A binder for this HTH luxR-type domain-containing protein from an unclassified Mesorhizobium faced a mixed chemical problem. The site combined nonpolar side chains with acidic ones, so the binder had to cover greasy surface without stranding charges away from water.

The target sequence was: MLFAQSTIFGANGCGAETMERPPIEEIPNLSTRERECILWTARGKSSWEMGKILNISENTVNFHMKNVMRKLGAGSRTVAAIKAVSFGILELEEVVTATELSSGDD

The starting design, an 82-residue minibinder, was: SEEERRELARYFAGDPILAEAFRRFAARLEEIRRAGSPDARREGVRAARELYDTIRREAASEEDRVRQLAALLRYYHLWASQ

Co-folded model of the target and the binder:
């Protein structure tokens, strides 16, 4: 687990300069399924819920999420989702309109 | 969870422009909930968009932008889940 959500938010590095963080300045090319998975992750859905939404198995979702995390250079699904929004792969409105409730009210 | 909301404000405190933008965002969300508007969700999204745009302009680094965006989304989630 990350060091609590606030620790991930307080990742102290010296900003982005710890290693001249490379080349995610190019927008990584996510497949259609990868984009769908990271979108629903950003909306707060679990792999099981995403499998139901996308009509694929939970294991298939986990596979896509591992690929997305590698492509975005993210150590967690949460960071991957945030990077996807930061890079413009996902629009803010897509994330906050449908799943800002992350509570699973739906 | 109110403690968590107060802690999230700290991610914006190092920059006066961002601190003000976050304060407006949080205050706007409180106004929306108090008013009980049928458009509360749409108004909340607009408020989140305004802070997001400010983060993109003002963040001191990519790492700060990621942290501040994460704090925005977490704050919004806590607000929306109540």
């Amino acid at each position: 687990m990350l060091f609590a959500q606030s620790t991930i938010f307080g990742a102290n590095g010296c900003g982005a300069e710890t290693m001249e963080r490379p080349p995610i300045e190019e927008i990584p090319n996510l497949s259609t399924r990868e984009r769908e998975c990271i979108l629903w992750t950003a909306r707060g859905k679990s792999s099981w819920e995403m499998g139901k939404i996308l009509n694929i198995s939970e294991n298939t979702v986990n596979f896509h999420m591992k690929n997305v995390m590698r492509k975005l250079g993210a150590g967690s699904r949460t960071v991957a989702a945030i990077k996807a929004v930061s890079f413009g792969i996902l629009e803010l409105e897509e994330v906050v309109t449908a799943t800002e409730l992350s509570s699973g009210d739906d | 969870s109110e403690e968590e909301r107060r802690e999230l404000a700290r991610y914006f405190a190092g920059d006066p422009i961002l601190a003000e933008a976050f304060r407006r965002f949080a205050a706007r969300l409180e106004e929306i909930r108090r008013a009980g508007s049928p458009d509360a969700r749409r108004e909340g999204v607009r408020a989140a968009r305004e802070l997001y745009d400010t983060i993109r302009r003002e963040a001191a680094s990519e790492e700060d932008r990621v942290r501040q965006l994460a704090a925005l989304l977490r704050y919004y989630h806590l607000w929306a889940s109540q």

The binding verdicts here rest on predicted structures, so both were computed, never measured.

Initially, the binder's third helix placed V45 against target V96, R49 in a salt bridge with target E93, and Y52 against target V85 and L92. Its fourth helix laid V66, L69 and A70 on target I82. A script chose the replacements, and each step was built on, and compared with, the best design so far.

With Y76I, in the fourth helix, predicted engagement with the target faded. Isoleucine still touched target V96, but the binder shifted and its A80 lost target L101. The shorter, branched side chain may have supported this end of the helix less well, and tyrosine stayed.

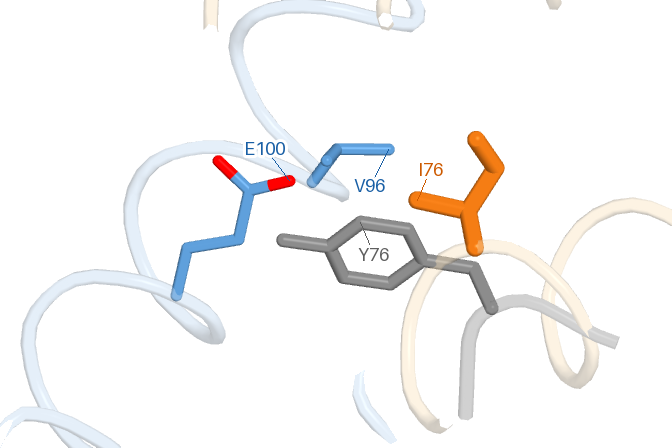
Y76I beside target V96 and E100, with the old side chain gray, the new one orange and target residues blue. Here and below, any dashes link polar atoms that lie close in one sampled model; only those that persist from model to model count as bonds in the text.

A80L, further along that helix, was predicted to compromise binding. Alanine had rested on target L101, whereas leucine met target E100 in a shifted pose. Trading a nonpolar partner for an acidic one plausibly suited leucine poorly, and it was dropped.

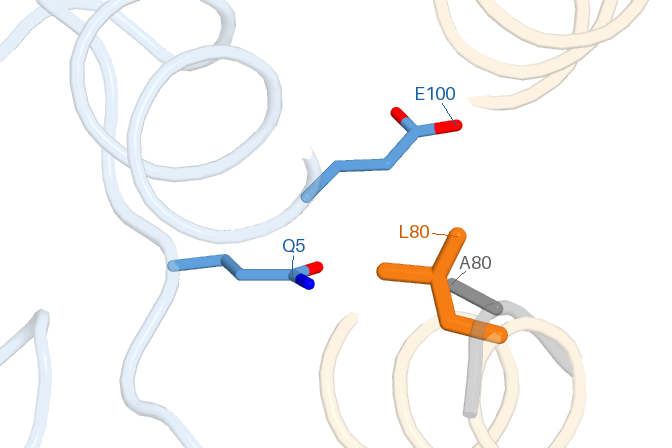
A80L with target Q5 and E100, the old binder overlaid on the new pose.

For A48V, V66L and R67N together, modelled binding held about steady. In the third helix, V48 reached target L92 and V96, where alanine had only grazed L92. L66 kept target I82, and position 67 remained without a lasting contact. However, binder Y52 lost its hydrogen bond and L69 lost target V85 and S86. Gains and losses may have cancelled, and none of the three was kept.

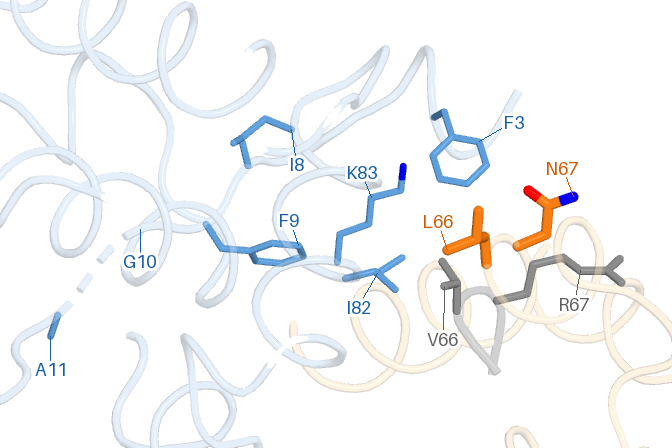
V66L and R67N near target F9, I82 and K83.

A80K seemed to leave predicted affinity about intact. Like leucine, lysine exchanged target L101 for E100, but its positive charge probably suited that acidic neighbor better, although no salt bridge appeared. Alanine was retained.

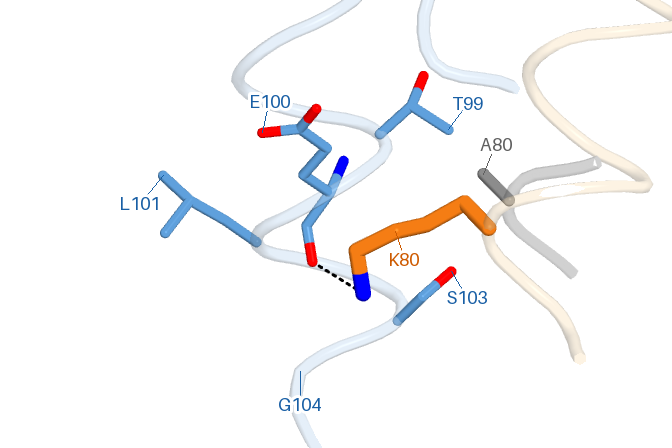
A80K near target E100 and L101.

Carrying E62R, in the fourth helix, the design was predicted to be a stronger binder. Glutamate had brushed target F87, while arginine made no lasting contact, so direct contacts did not explain the gain. Reversing the charge near an acidic target may have helped, as may the shift in pose. This became the best design so far.

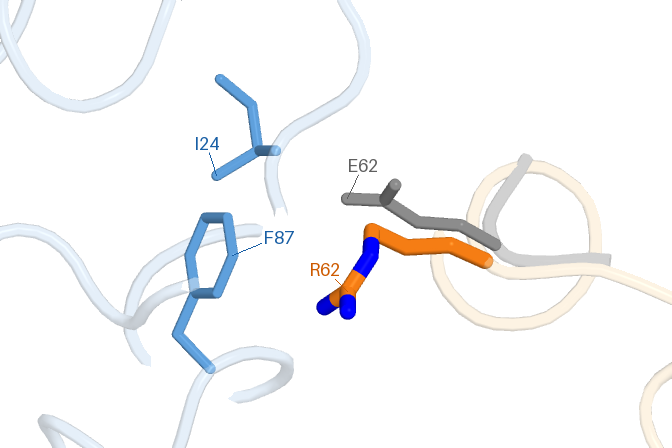
E62R with target I24 and F87, the old binder overlaid on the new pose.

With R41N, R74Y and Y76L, predicted engagement fell sharply, and no reliable pose emerged. R41, in the third helix, had touched target L101, and Y76 target V96. R74 had hydrogen-bonded to the backbone of target F3 and A4 and lain against F9. Several supports changed at once, so none could be blamed alone, and the set was discarded.

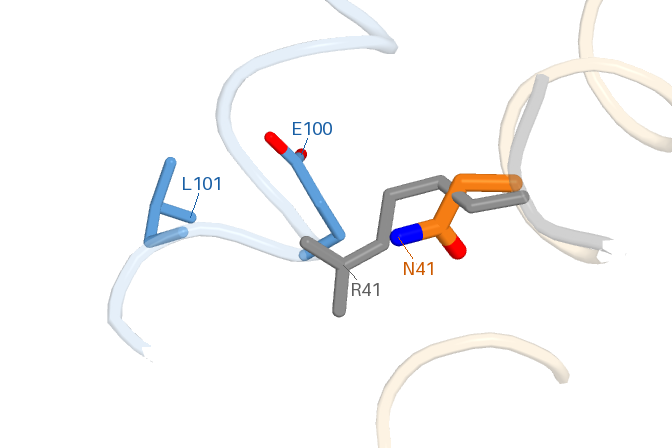
R41N near target E100 and L101.

Making R62E, E63W and R74V was predicted to compromise binding severely, leaving the placement uncertain. Neither R62 nor E63 had held a steady contact, but the set undid the favorable charge reversal and removed the hydrogen-bonding side chain of R74. Either could have mattered, and nothing was kept.

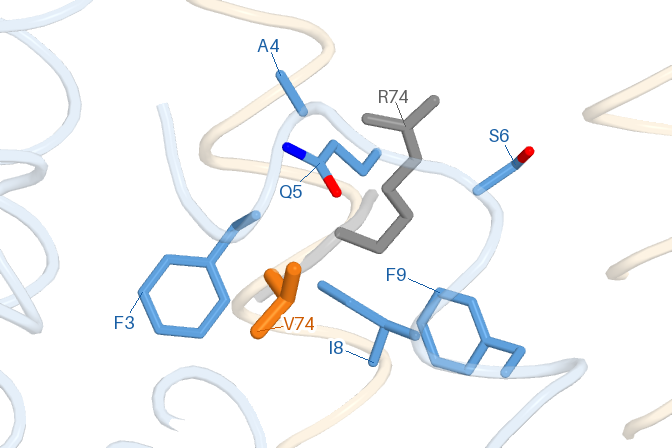
R74V near target F3, A4 and F9, the variant overlaid on the earlier pose.

For V66A, L73N and Y76Q, computed binding deteriorated greatly, with no dependable pose. V66 had skimmed target I82, K83 and S86, L73 had covered target F3, and Y76 had covered target V96. Smaller or more polar side chains probably stripped too much nonpolar surface from the fourth helix, and all were rejected.

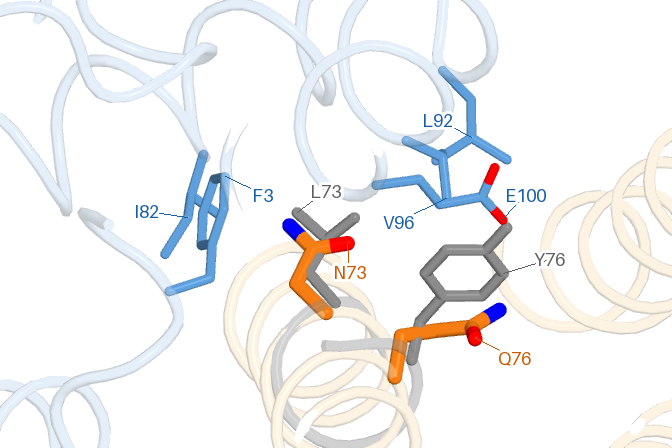
L73N and Y76Q near target F3 and V96, the variant overlaid on the earlier pose.

R65K, A71Y and H77L, all in the fourth helix, seemed to diminish predicted affinity heavily. R65 and A71 had lightly touched target S86 and F9, respectively, and H77 had leaned on target F3 and A4. Tyrosine may have crowded the space alanine occupied, but without a trustworthy pose the cause remained open. These too were dropped.

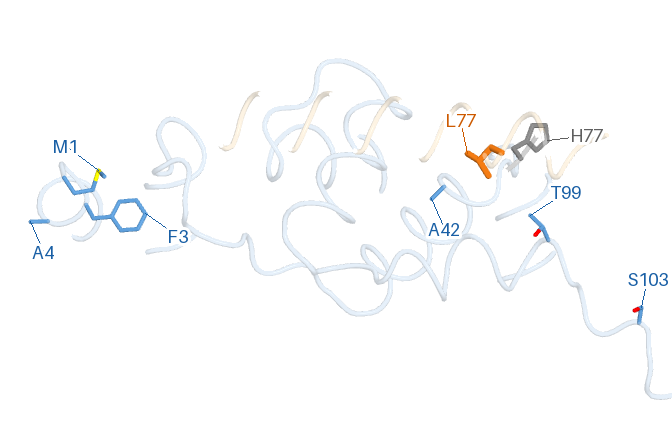
H77L near target F3 and A4.

Carrying R62I, the design was predicted to be a weaker binder. Neither side chain held a steady contact, so packing offered no explanation. Arginine had now outperformed both an acidic and a nonpolar residue, suggesting a benefit from positive charge, and it stayed.

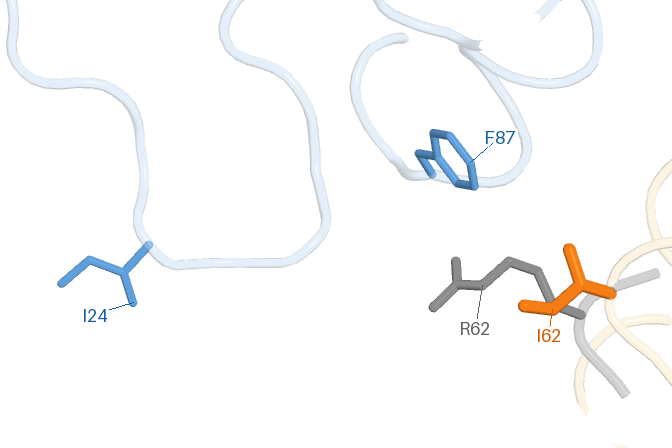
R62I near target I24 and F87.

With L69F, modelled engagement faded steeply. Leucine had sat against target I82, V85 and S86, whereas phenylalanine kept the first two and exchanged S86 for L92 as the binder moved. The rigid ring was probably too bulky for this central position and was not adopted.

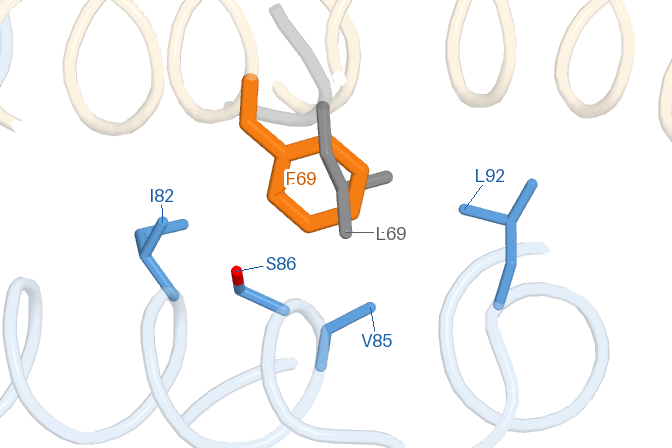
L69F among target I82, V85, S86 and L92.

Combining A70V, Y76I and H77V was predicted to damage binding badly, and no convincing pose remained. The original residues had contacted target F9 and I82, V96, and F3 and A4, respectively. All three newcomers branch at the beta carbon, which helices tolerate relatively poorly, and Y76I had already fared worse alone. The set was abandoned.

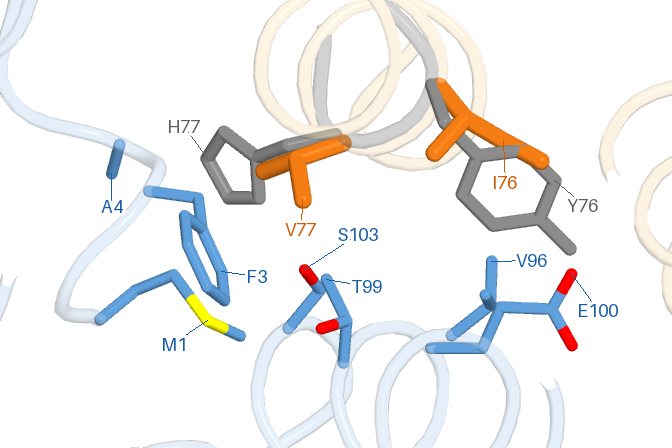
H77V and Y76I near target F3, A4 and V96, the variant overlaid on the earlier pose.

For L69V, predicted binding improved. Valine gave up target I82 but kept V85 and S86, and in the adjusted pose binder V66 gained target K83. Set beside the phenylalanine result, this suggested that a smaller side chain let the helix settle more comfortably. The variant became the best design so far.

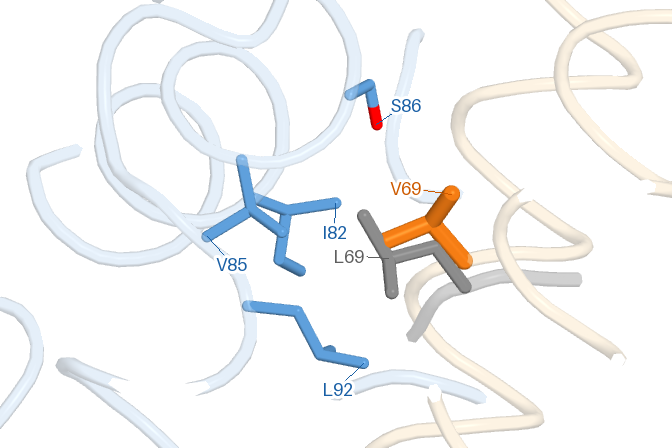
L69V among target I82, V85, S86 and L92.

L72A seemed to reduce predicted affinity drastically. Leucine had only grazed target L92, and alanine made no lasting contact, while binder Y76 even gained a hydrogen bond to target E100. So small a lost contact hardly explained the result. Leucine may instead have braced the binder's own helices, and it was retained.

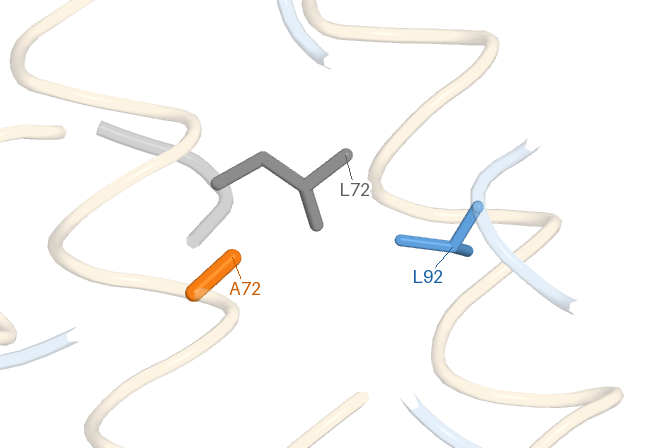
L72A beside target L92.

Carrying H77R, the design was predicted to bind about as well as before. Histidine no longer had a steady partner in the best design so far. Arginine found the backbone of target A42, but binder R62 lost a contact it had acquired with target E25. The new hydrogen bond brought no evident net gain, so histidine stayed.

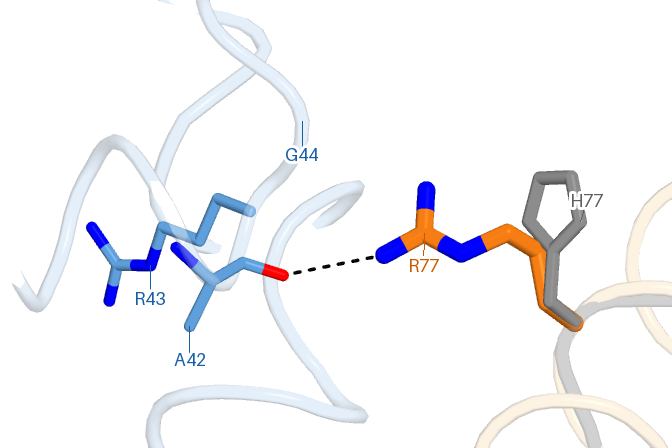
H77R with target A42, R43 and G44, the old binder overlaid on the new pose.

With R67F, A70P and Y76H, computed engagement dropped sharply and the pose became unreliable. R67 had lacked a steady partner, while A70 had touched target I82 and Y76 target V96. Proline, which interrupts a helix's backbone hydrogen bonds, was a plausible culprit but was not tested alone. None was carried forward.

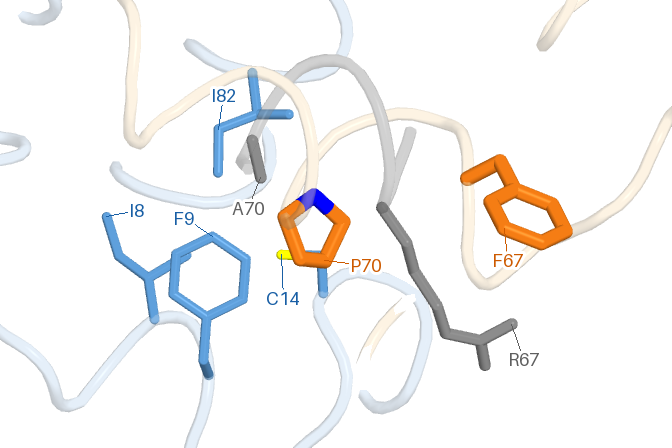
A70P and R67F near target F9 and I82, the variant overlaid on the earlier pose.

A70L was predicted to compromise binding severely. Alanine had fitted against target I82, whereas leucine touched both A81 and I82, but with the binder in a different pose. There was apparently too little room for it in the original arrangement, and alanine stayed.

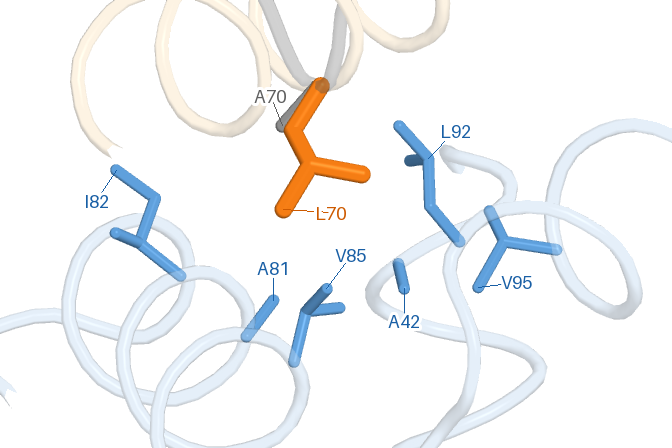
A70L near target A81 and I82, the old binder overlaid on the new pose.

For E4A, Y52M and A70V, modelled binding deteriorated greatly. Position 4, in the first helix, had no steady contact either way. Methionine preserved packing on target V85 and L92 but could not supply tyrosine's hydrogen bond to the V85 backbone, which binder R56 now reached. V70 added target A11, while binder V69 lost target V85 and R49 lost target L92. The missing hydroxyl or crowding at position 70 could have been responsible, and the set was rejected.

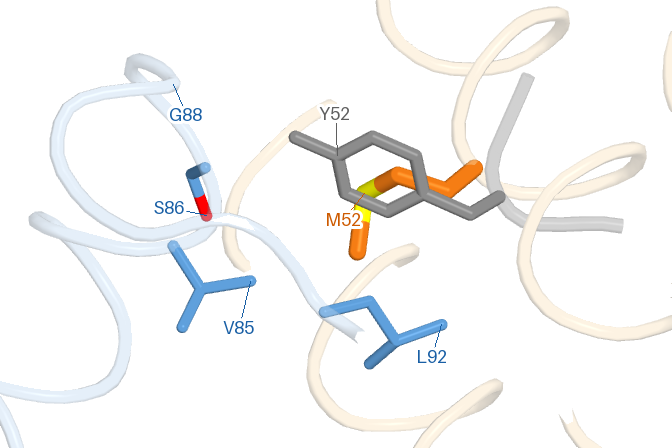
Y52M near target V85, S86 and L92.

R41E, R65L and A70G together seemed to enhance predicted affinity. Position 41 exchanged a salt bridge with target E100 for packing on T97 and a hydrogen bond to the A98 backbone. L65 settled on target S86 and F87, which arginine had only brushed, and binder V66 also gained F87. Glycine drew back from target I82. Better nonpolar cover and reduced crowding may both have helped, though no replacement was isolated. All three were kept.

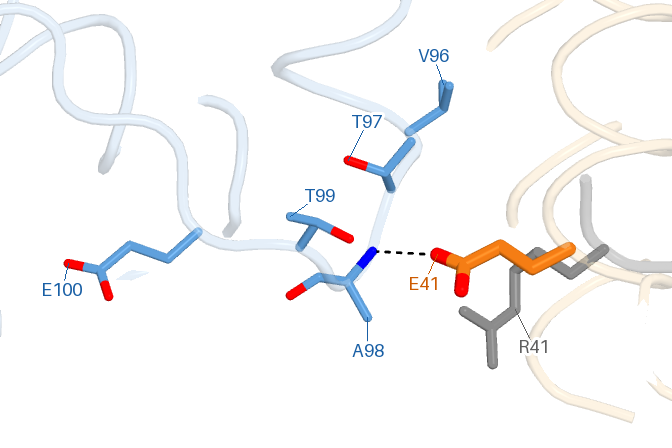
R41E near target T97, A98 and E100.

That variant was the best overall, predicted to bind far better than the start and with a confidently modelled interface. It carried R41E, E62R, R65L, L69V and A70G.

The final sequence was: SEEERRELARYFAGDPILAEAFRRFAARLEEIRRAGSPDAEREGVRAARELYDTIRREAASREDLVRQVGALLRYYHLWASQ

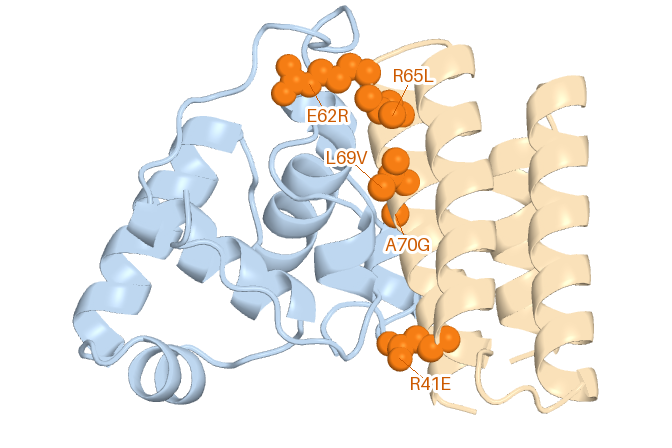
The final complex, with the target pale blue, the binder pale orange and side chains that differ from the start as orange spheres.

The predictions favored close nonpolar cover of target K83, V85, S86 and F87, supplied by binder L65, V66, V69 and L73. Position 69 did best with compact valine, and position 70 with alanine or, alongside other replacements, glycine. Binder V45 and Y76 covered target V96, and leucine was preferred to alanine at 72 despite its slight contact.

Polar groups completed the modelled interface: binder Y52 bonded to the target V85 backbone, E41 to the target A98 backbone, and R49 paired with target E91 and E93. Arginine was favored at 62, ending against target T18 and F87, while R74, changed only in combinations, rested on target F3. The predictions argued against bulk at 69 or 70, isoleucine at 62 or 76, leucine at 80 and, less certainly, polar or helix-straining replacements along the fourth helix's nonpolar face.